Substitutions in a minibinder against a ureidoglycine aminohydrolase cupin protein

The target was an (S)-ureidoglycine aminohydrolase cupin domain-containing protein from Microbacteriaceae.

Target sequence: MSELLPAGTNAAVRATETGIELEAVPTADVVAGDPRQGIAELGTIGDCEAGIWELREGTTTDTEVDELFVVLSGGATIELLDGPGVEAGTVFEVAAGDVMRLVAGTRTKWTVPDHIRKVYLSEQ

Starting minibinder sequence: DFLERVRTEAELERLFELLAEKSGQLARRYERRFERFKAKNPGLSPDEVRRAFVEKQYRNLHAILQ

Backbone model:
Amino acid sequence: MSELLPAGTNAAVRATETGIELEAVPTADVVAGDPRQGIAELGTIGDCEAGIWELREGTTTDTEVDELFVVLSGGATIELLDGPGVEAGTVFEVAAGDVMRLVAGTRTKWTVPDHIRKVYLSEQ
Amino acid sequence: DFLERVRTEAELERLFELLAEKSGQLARRYERRFERFKAKNPGLSPDEVRRAFVEKQYRNLHAILQ
């Protein structure tokens, strides 16, 4: 996989239109539907990596890494299930323009009615 | 501490199995991170690249796996 914005370059991409190859979410992570997801790698800055992620319609679970993301299009309902200091059952509804932080080790459930596309920055 | 000892192919595979128990997507993420790290460090031997990768990722892996 190549980085679209490698460190040390001055470059731009139109993240809302970047092509992303989608693949099935691992079966163990699927709660409902047949969700598909993919990543386009942007590059690194300091100890963080950046990318563009898309998830299509369905309900999935995940275990998160430390991350900030901005939603570019679509949206999701994100429920916090478990994690250090997490109040289980807390729900966030995110849509284009929203910014959210995810904390490493947090278990989440994502319900996506159509799609969600986000740009993220995650600490390695 | 398992994370402090990861170096061999078998030990890295065990790490990915532990991550997959948390979620399959998490395991895929770290597998991609490792392949990118390896590609950026062609001068390291296989054991060196695995050790260096886990050291770079240590804080987040520790938070995830405890």

All structures and outcomes here are a structural model's predictions, plausible but never verified by measurement.

The first design carried L26S. Leu26, in the binder's second helix, had packed against the target's Thr63. The predicted affinity showed a steep decline from the starting design, which remained the working design. No reliable bound arrangement emerged, perhaps because small, polar serine could not replace leucine's nonpolar bulk.

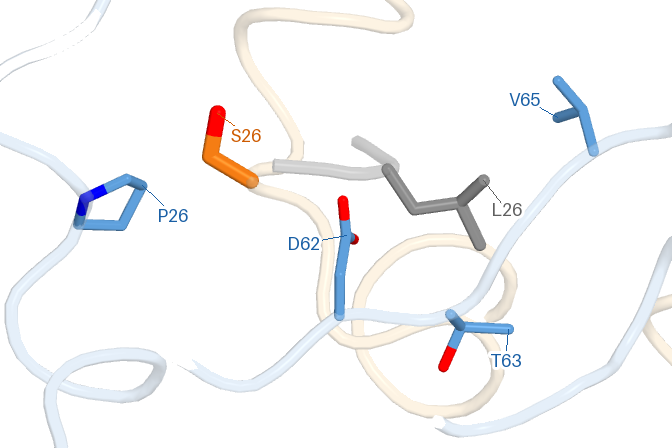
L26S overlaid on the earlier pose, with the old side chain gray, the new one orange, and target residues Pro26, Asp62, Thr63 and Val65 blue. In every panel, a dashed line is a polar contact in that particular model; the text follows the consensus of the predictions, so the two can differ.

In E17A+R36K, Glu17 of the first helix had made no lasting target contact, while Arg36 of the second had formed salt bridges with the target's Glu41 and Glu49. Relative to the working design, predicted binding improved, and both substitutions were carried forward. Lys36 kept those bridges, packed against Glu41 and also reached Glu3, while the binder's Gln25 gained contact with the target's Gln37. Ala17 stayed off the interface. Flexible lysine may have suited the acidic cluster, though neither substitution was tested alone.

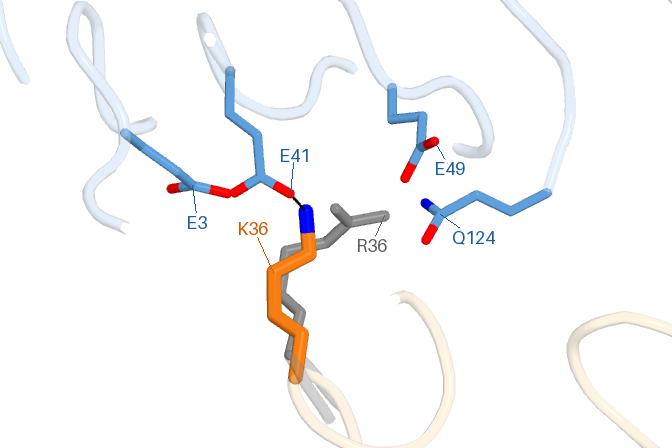
R36K with target Glu3, Glu41 and Glu49.

K40L+Q57Y replaced Lys40, which paired with the target's Glu3, and third-helix Gln57, which rested against the target's Gln124. Under this pair, modelled binding was much worse. The complex could not be placed with confidence. Leucine could not form the salt bridge, but tyrosine's bulk may also have contributed.

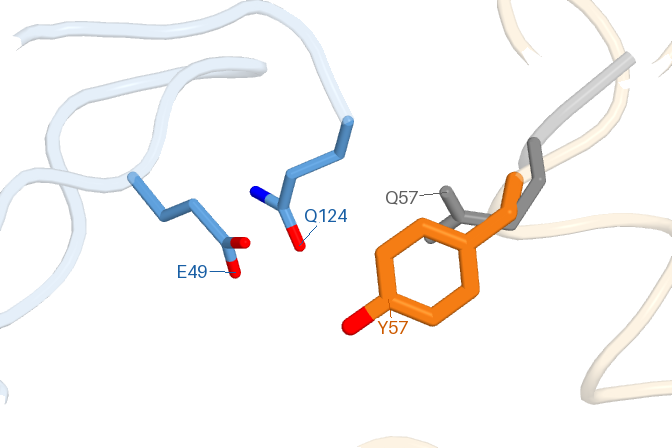
Q57Y with target Glu49 and Gln124.

R33M changed a second-helix arginine that bridged to the target's Glu49, hydrogen-bonded to Ser122 and packed against Gln124. With methionine there, affinity was expected to decrease sharply. Only the Gln124 packing survived at this position. The binder's Gln57 gained a hydrogen bond, but its Arg29 and Lys40 lost their bridges to Glu67 and Glu3. A long neutral chain was apparently no substitute for a charged hydrogen-bond donor.

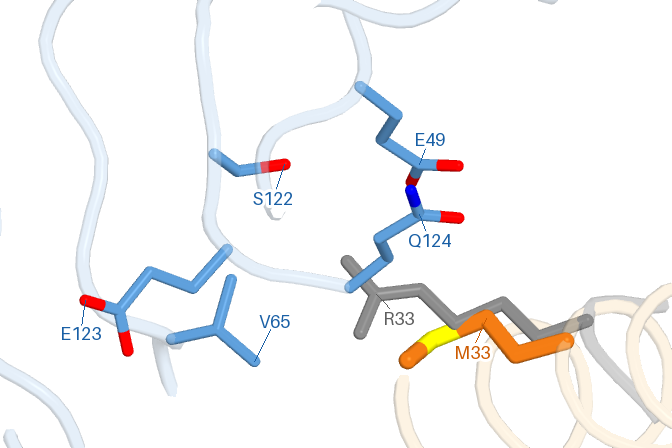
R33M with target Glu49, Ser122 and Gln124.

R28S+R33I altered Arg33 again, along with Arg28, which paired with the target's Glu23, bonded to the Ala24 backbone and lay against Pro26. Adding these substitutions was predicted to make binding far weaker. No dependable complex resulted, plausibly because positive charges facing an acidic surface had been removed.

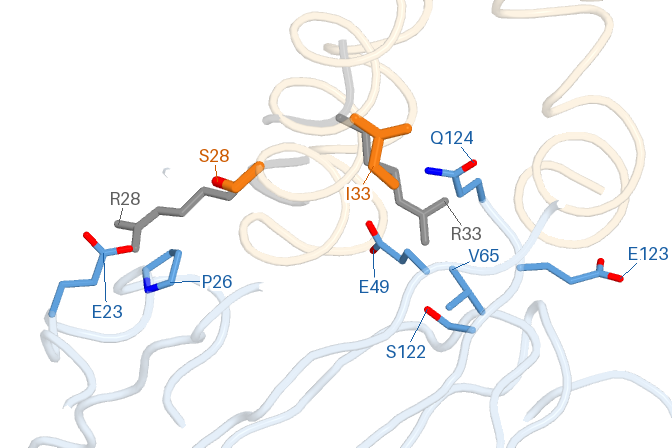
R28S+R33I with target Glu23, Pro26, Glu49 and Ser122.

R28K exchanged the same arginine beside Glu23, Ala24 and Pro26 for lysine. The computed affinity showed no real departure from the working design, which kept arginine. Lys28 preserved the salt bridge and proline packing but lost the backbone bond, and the binder's Gln25 no longer packed against Gln37. Charge and reach seemed to matter more here than the extra hydrogen bond.

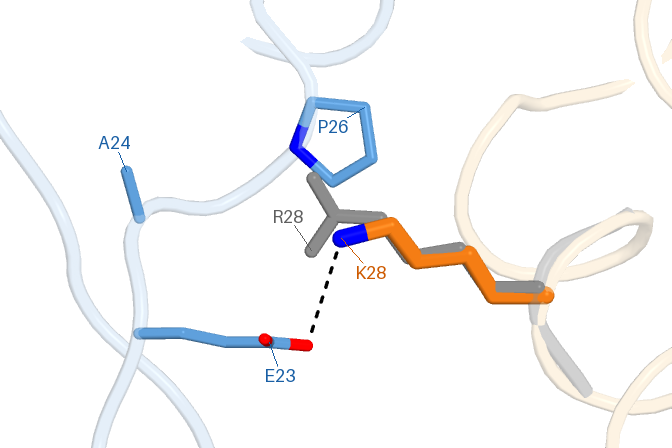
R28K with target Glu23, Ala24 and Pro26.

Q57R+R59Y lay in the third helix, where Gln57 touched the target's Gln124 and Arg59 bridged to Asp66 and Glu123. Against the working design, predicted binding deteriorated. Arg57 still met Gln124, but Tyr59 found no stable partner, and the binder's Lys36 lost its bridge to Glu49. The missing charge at position 59 was the likelier cause.

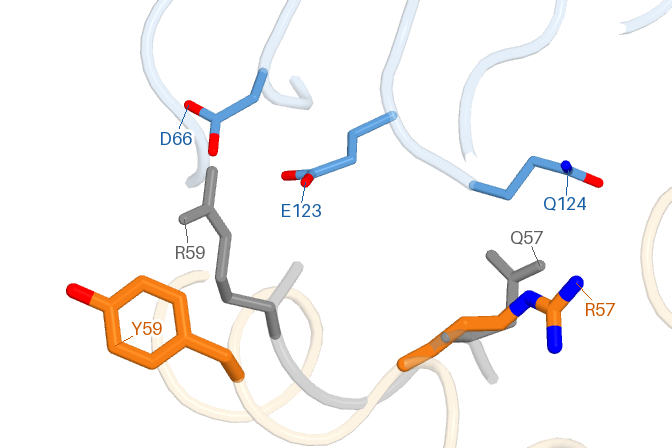
Q57R+R59Y with target Asp66, Glu123 and Gln124.

Q25R+L26V changed Leu26, against the target's Thr63, and its neighbor Gln25. That glutamine packed among the target's Val25, Pro26, Gln37 and Asp62 and hydrogen-bonded to Asp29, Gln37 and the Thr61 backbone. Under these substitutions, modelled binding was worse. Arg25 gained a salt bridge to Asp62 but left Pro26, while the shorter Val26 only grazed Thr63. The new charge pair may not have repaid the lost packing.

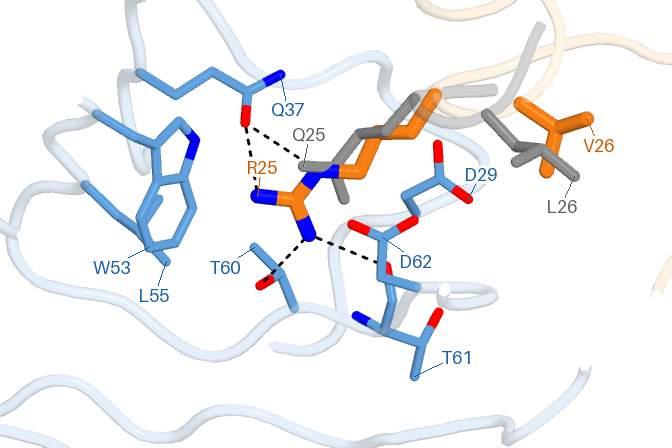
Q25R+L26V with target Asp29, Gln37, Thr60 and Asp62.

Y30N+R59Q replaced second-helix Tyr30, which had leaned on the target's Val65 in the starting complex, and Arg59, the partner of Asp66 and Glu123. Affinity was expected to fall a long way. The binder had no well-defined placement. Loss of the aromatic ring, the charge or both could have been responsible.

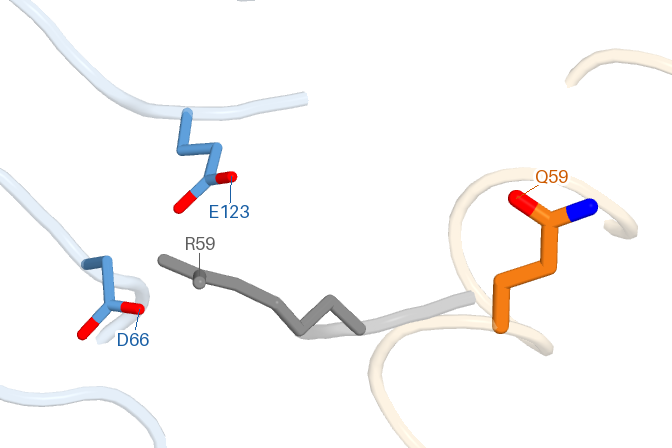
R59Q overlaid on the earlier pose, with target Asp66 and Glu123.

Q25W put tryptophan in place of the glutamine nestled among the target's Val25, Pro26, Gln37 and Asp62. Adding it was predicted to weaken binding greatly. Trp25 lay instead against Gln37, Gly38 and Ile39, with none of the former hydrogen bonds, and the binder's Arg28 lost its hold on Ala24 and Pro26. The rigid ring was probably too large for the original niche.

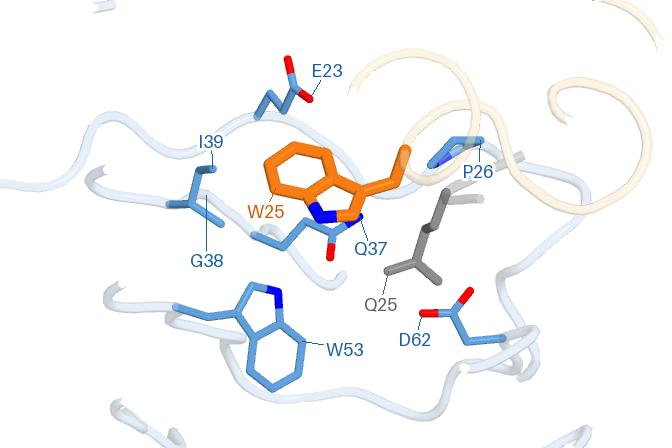
Q25W with target Pro26, Gln37, Gly38 and Ile39.

Q25W+Q57H combined that replacement with histidine at the binder position touching the target's Gln124. The predicted affinity again showed a large decline, and no trustworthy arrangement was found. Tryptophan alone had been very costly, so little could be inferred about histidine.

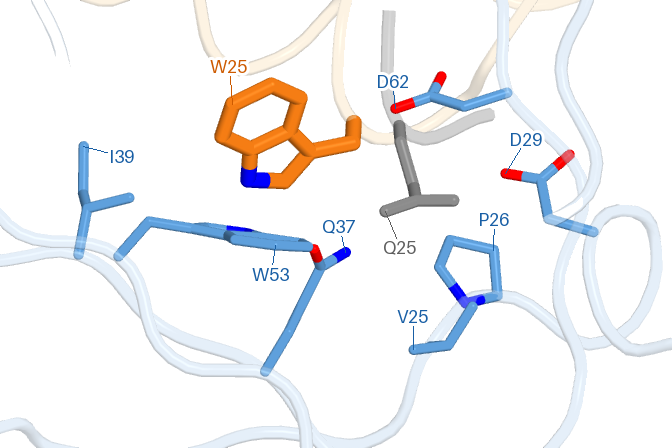
Q25W with target Val25, Pro26, Asp29, Gln37 and Asp62.

In R32E+N60F, second-helix Arg32 had packed against the target's Ile39, and third-helix Asn60 had hydrogen-bonded to the Glu123 backbone. Relative to the working design, computed binding deteriorated severely. The binder's position became uncertain. Glutamate may have been repelled by nearby target acids, and phenylalanine's side chain could not donate the hydrogen bond.

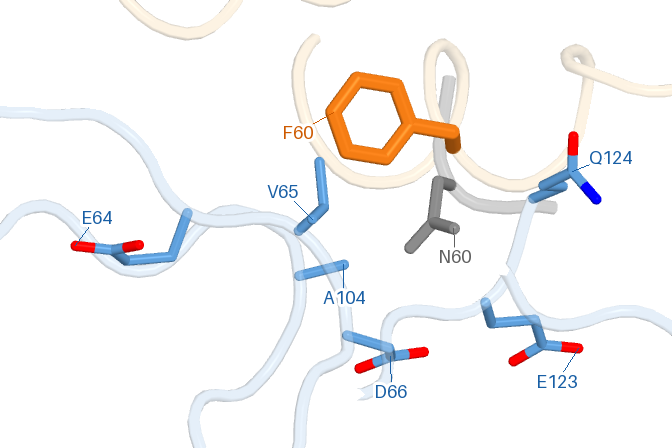
N60F overlaid on the earlier pose, with target Asp66, Glu123 and Gln124.

R59Y alone replaced the arginine bridging to the target's Asp66 and Glu123. Under this substitution, predicted binding was worse. Tyr59 merely brushed Asp66. This supported the inference that the site needed positive charge, and that tyrosine could account for the decline with Q57R+R59Y.

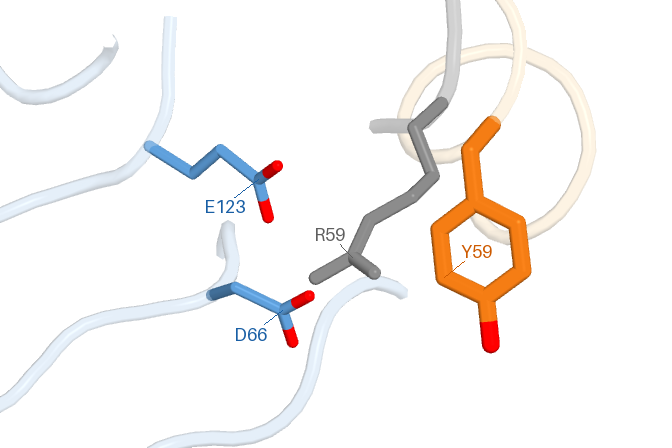
R59Y with target Asp66 and Glu123.

G24A added a methyl group at the start of the second helix, where the Gly24 backbone hydrogen-bonded to the target's Asp29. Affinity was expected to decrease markedly. No convincing complex was obtained. Glycine may have permitted a close approach or a backbone shape that other residues disfavor.

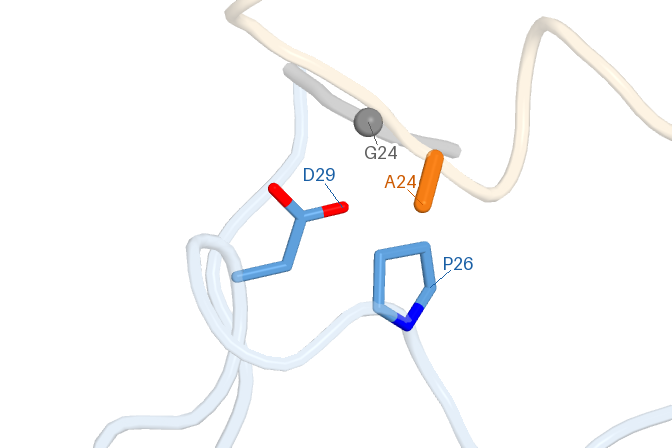
G24A overlaid on the earlier pose, with target Pro26 and Asp29.

Q25P+R33V replaced Gln25, whose backbone also bonded to Asp29, and Arg33, the partner of Glu49 and Ser122. Adding the pair was predicted to leave binding much weaker. The binding mode was unresolved. Proline lacks a backbone amide hydrogen to donate, and valine lacks arginine's charge, so either could have been to blame.

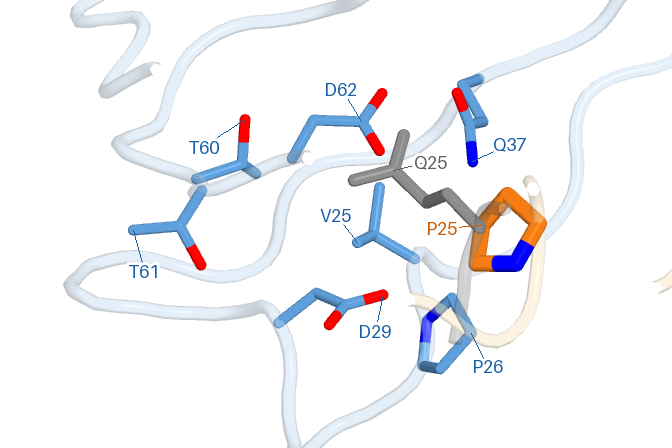
Q25P with target Val25, Pro26, Asp29 and Asp62.

Q25M+A63V changed Gln25, with its mixed packing and hydrogen bonds, and third-helix Ala63, which scarcely reached the target's Ala104 and Gly105. The predicted affinity showed an improvement, and this became the working design. Met25 gave up the side-chain hydrogen bonds but kept the backbone bond to Asp29 and packed against Val25, Pro26, Asp29, Gln37 and Asp62. Val63 now packed against Ala104. Better nonpolar fit was a reasonable explanation, although the credit could not be divided.

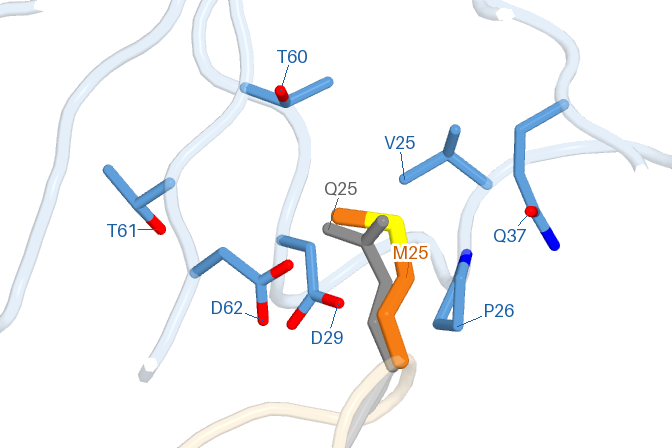
Q25M with target Val25, Pro26, Asp29, Gln37 and Asp62.

G24I+K40R altered the glycine bonded to the target's Asp29 and the lysine paired with Glu3. Against the new working design, modelled binding deteriorated greatly. Ile24 kept the backbone bond and touched Pro26, but Arg40 hardly reached Glu3. The binder's Arg32, by now bridging to Glu41 and Glu49, lost those partners, while its Lys56 gained Asp47. Bulk at position 24 may have shifted the helix, though the contacts did not explain why isoleucine allowed a defined complex when alanine had not.

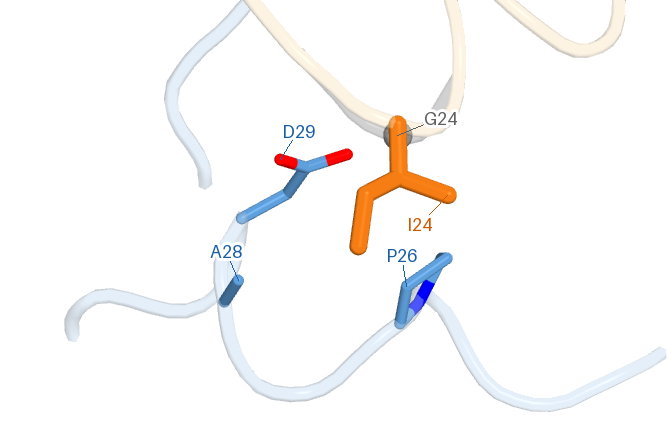
G24I with target Pro26, Ala28 and Asp29.

R32N+I64L replaced the arginine bridging to Glu41 and Glu49 and a third-helix isoleucine that only skimmed the target around Thr63 and Val65. Under these substitutions, predicted binding was worse. Asn32 managed just a hydrogen bond to Glu41, and the binder's Arg33 lost its bond to Ser122. Leu64 remained equally peripheral, which pointed to the lost charge as the probable cause.

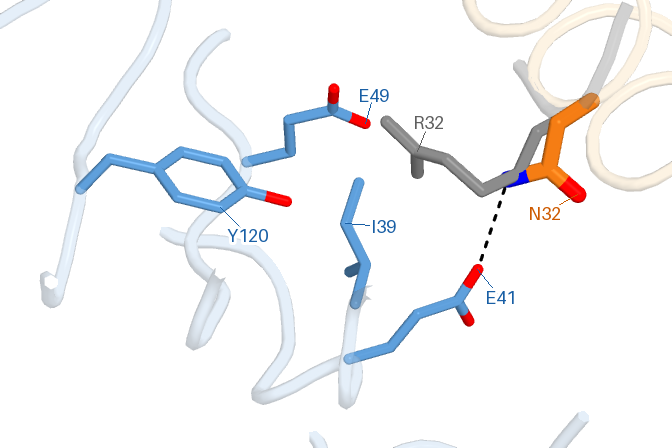
R32N with target Ile39, Glu41 and Glu49.

N60Q lengthened the binder side chain that hydrogen-bonded to the target's Glu123 backbone. With glutamine there, affinity was expected to increase, and the substitution was kept. Gln60 bonded to the backbones of Asp66 and Glu123 and packed against both residues, although the binder's Arg29 lost its bond to Ser122. The extra methylene probably let the amide span the two segments.

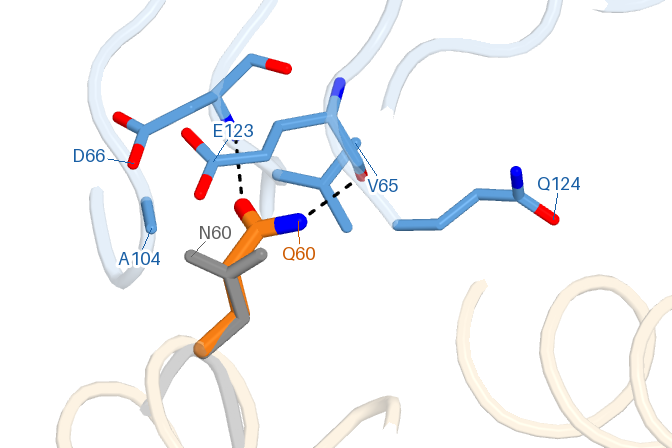
N60Q with target Val65, Asp66 and Glu123.

The best design overall carried E17A+Q25M+R36K+N60Q+A63V and was predicted to bind far better than the starting design, with a confidently modelled interface.

Final minibinder sequence: DFLERVRTEAELERLFALLAEKSGMLARRYERRFEKFKAKNPGLSPDEVRRAFVEKQYRQLHVILQ

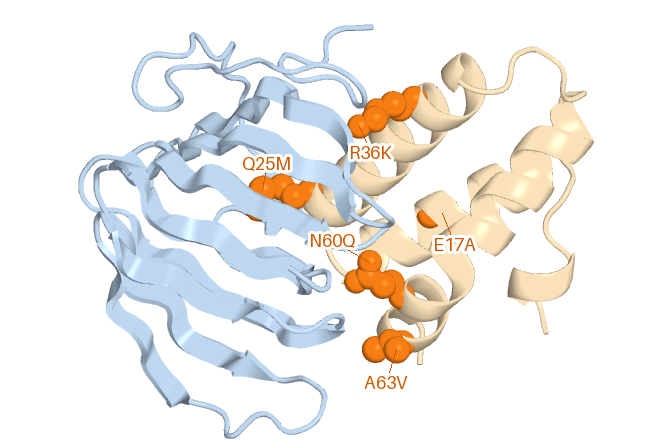
The whole final complex, with the target pale blue, the binder pale orange and the side chains that differ from the start as orange spheres.

The predictions favored long, positively charged binder side chains against this acidic target. These were arginine or lysine at 28 for Glu23, Arg32, Arg33 and Lys36 around Glu41 and Glu49, and Arg59 for Asp66 and Glu123. Arg29 and Lys40 also held salt bridges, and Lys22 and Ser23 hydrogen-bonded around Asp62 and Thr63, though none was varied alone.

Beyond charge, the predictions favored close fit: glycine at binder position 24, leucine at 26 against Thr63, and glutamine at 60 to reach the target's backbone. Flexible methionine at 25 and valine at 63 were favored as a pair. They disfavored neutralizing the basic positions, adding a side chain at 24, placing tryptophan at 25 and shortening Leu26.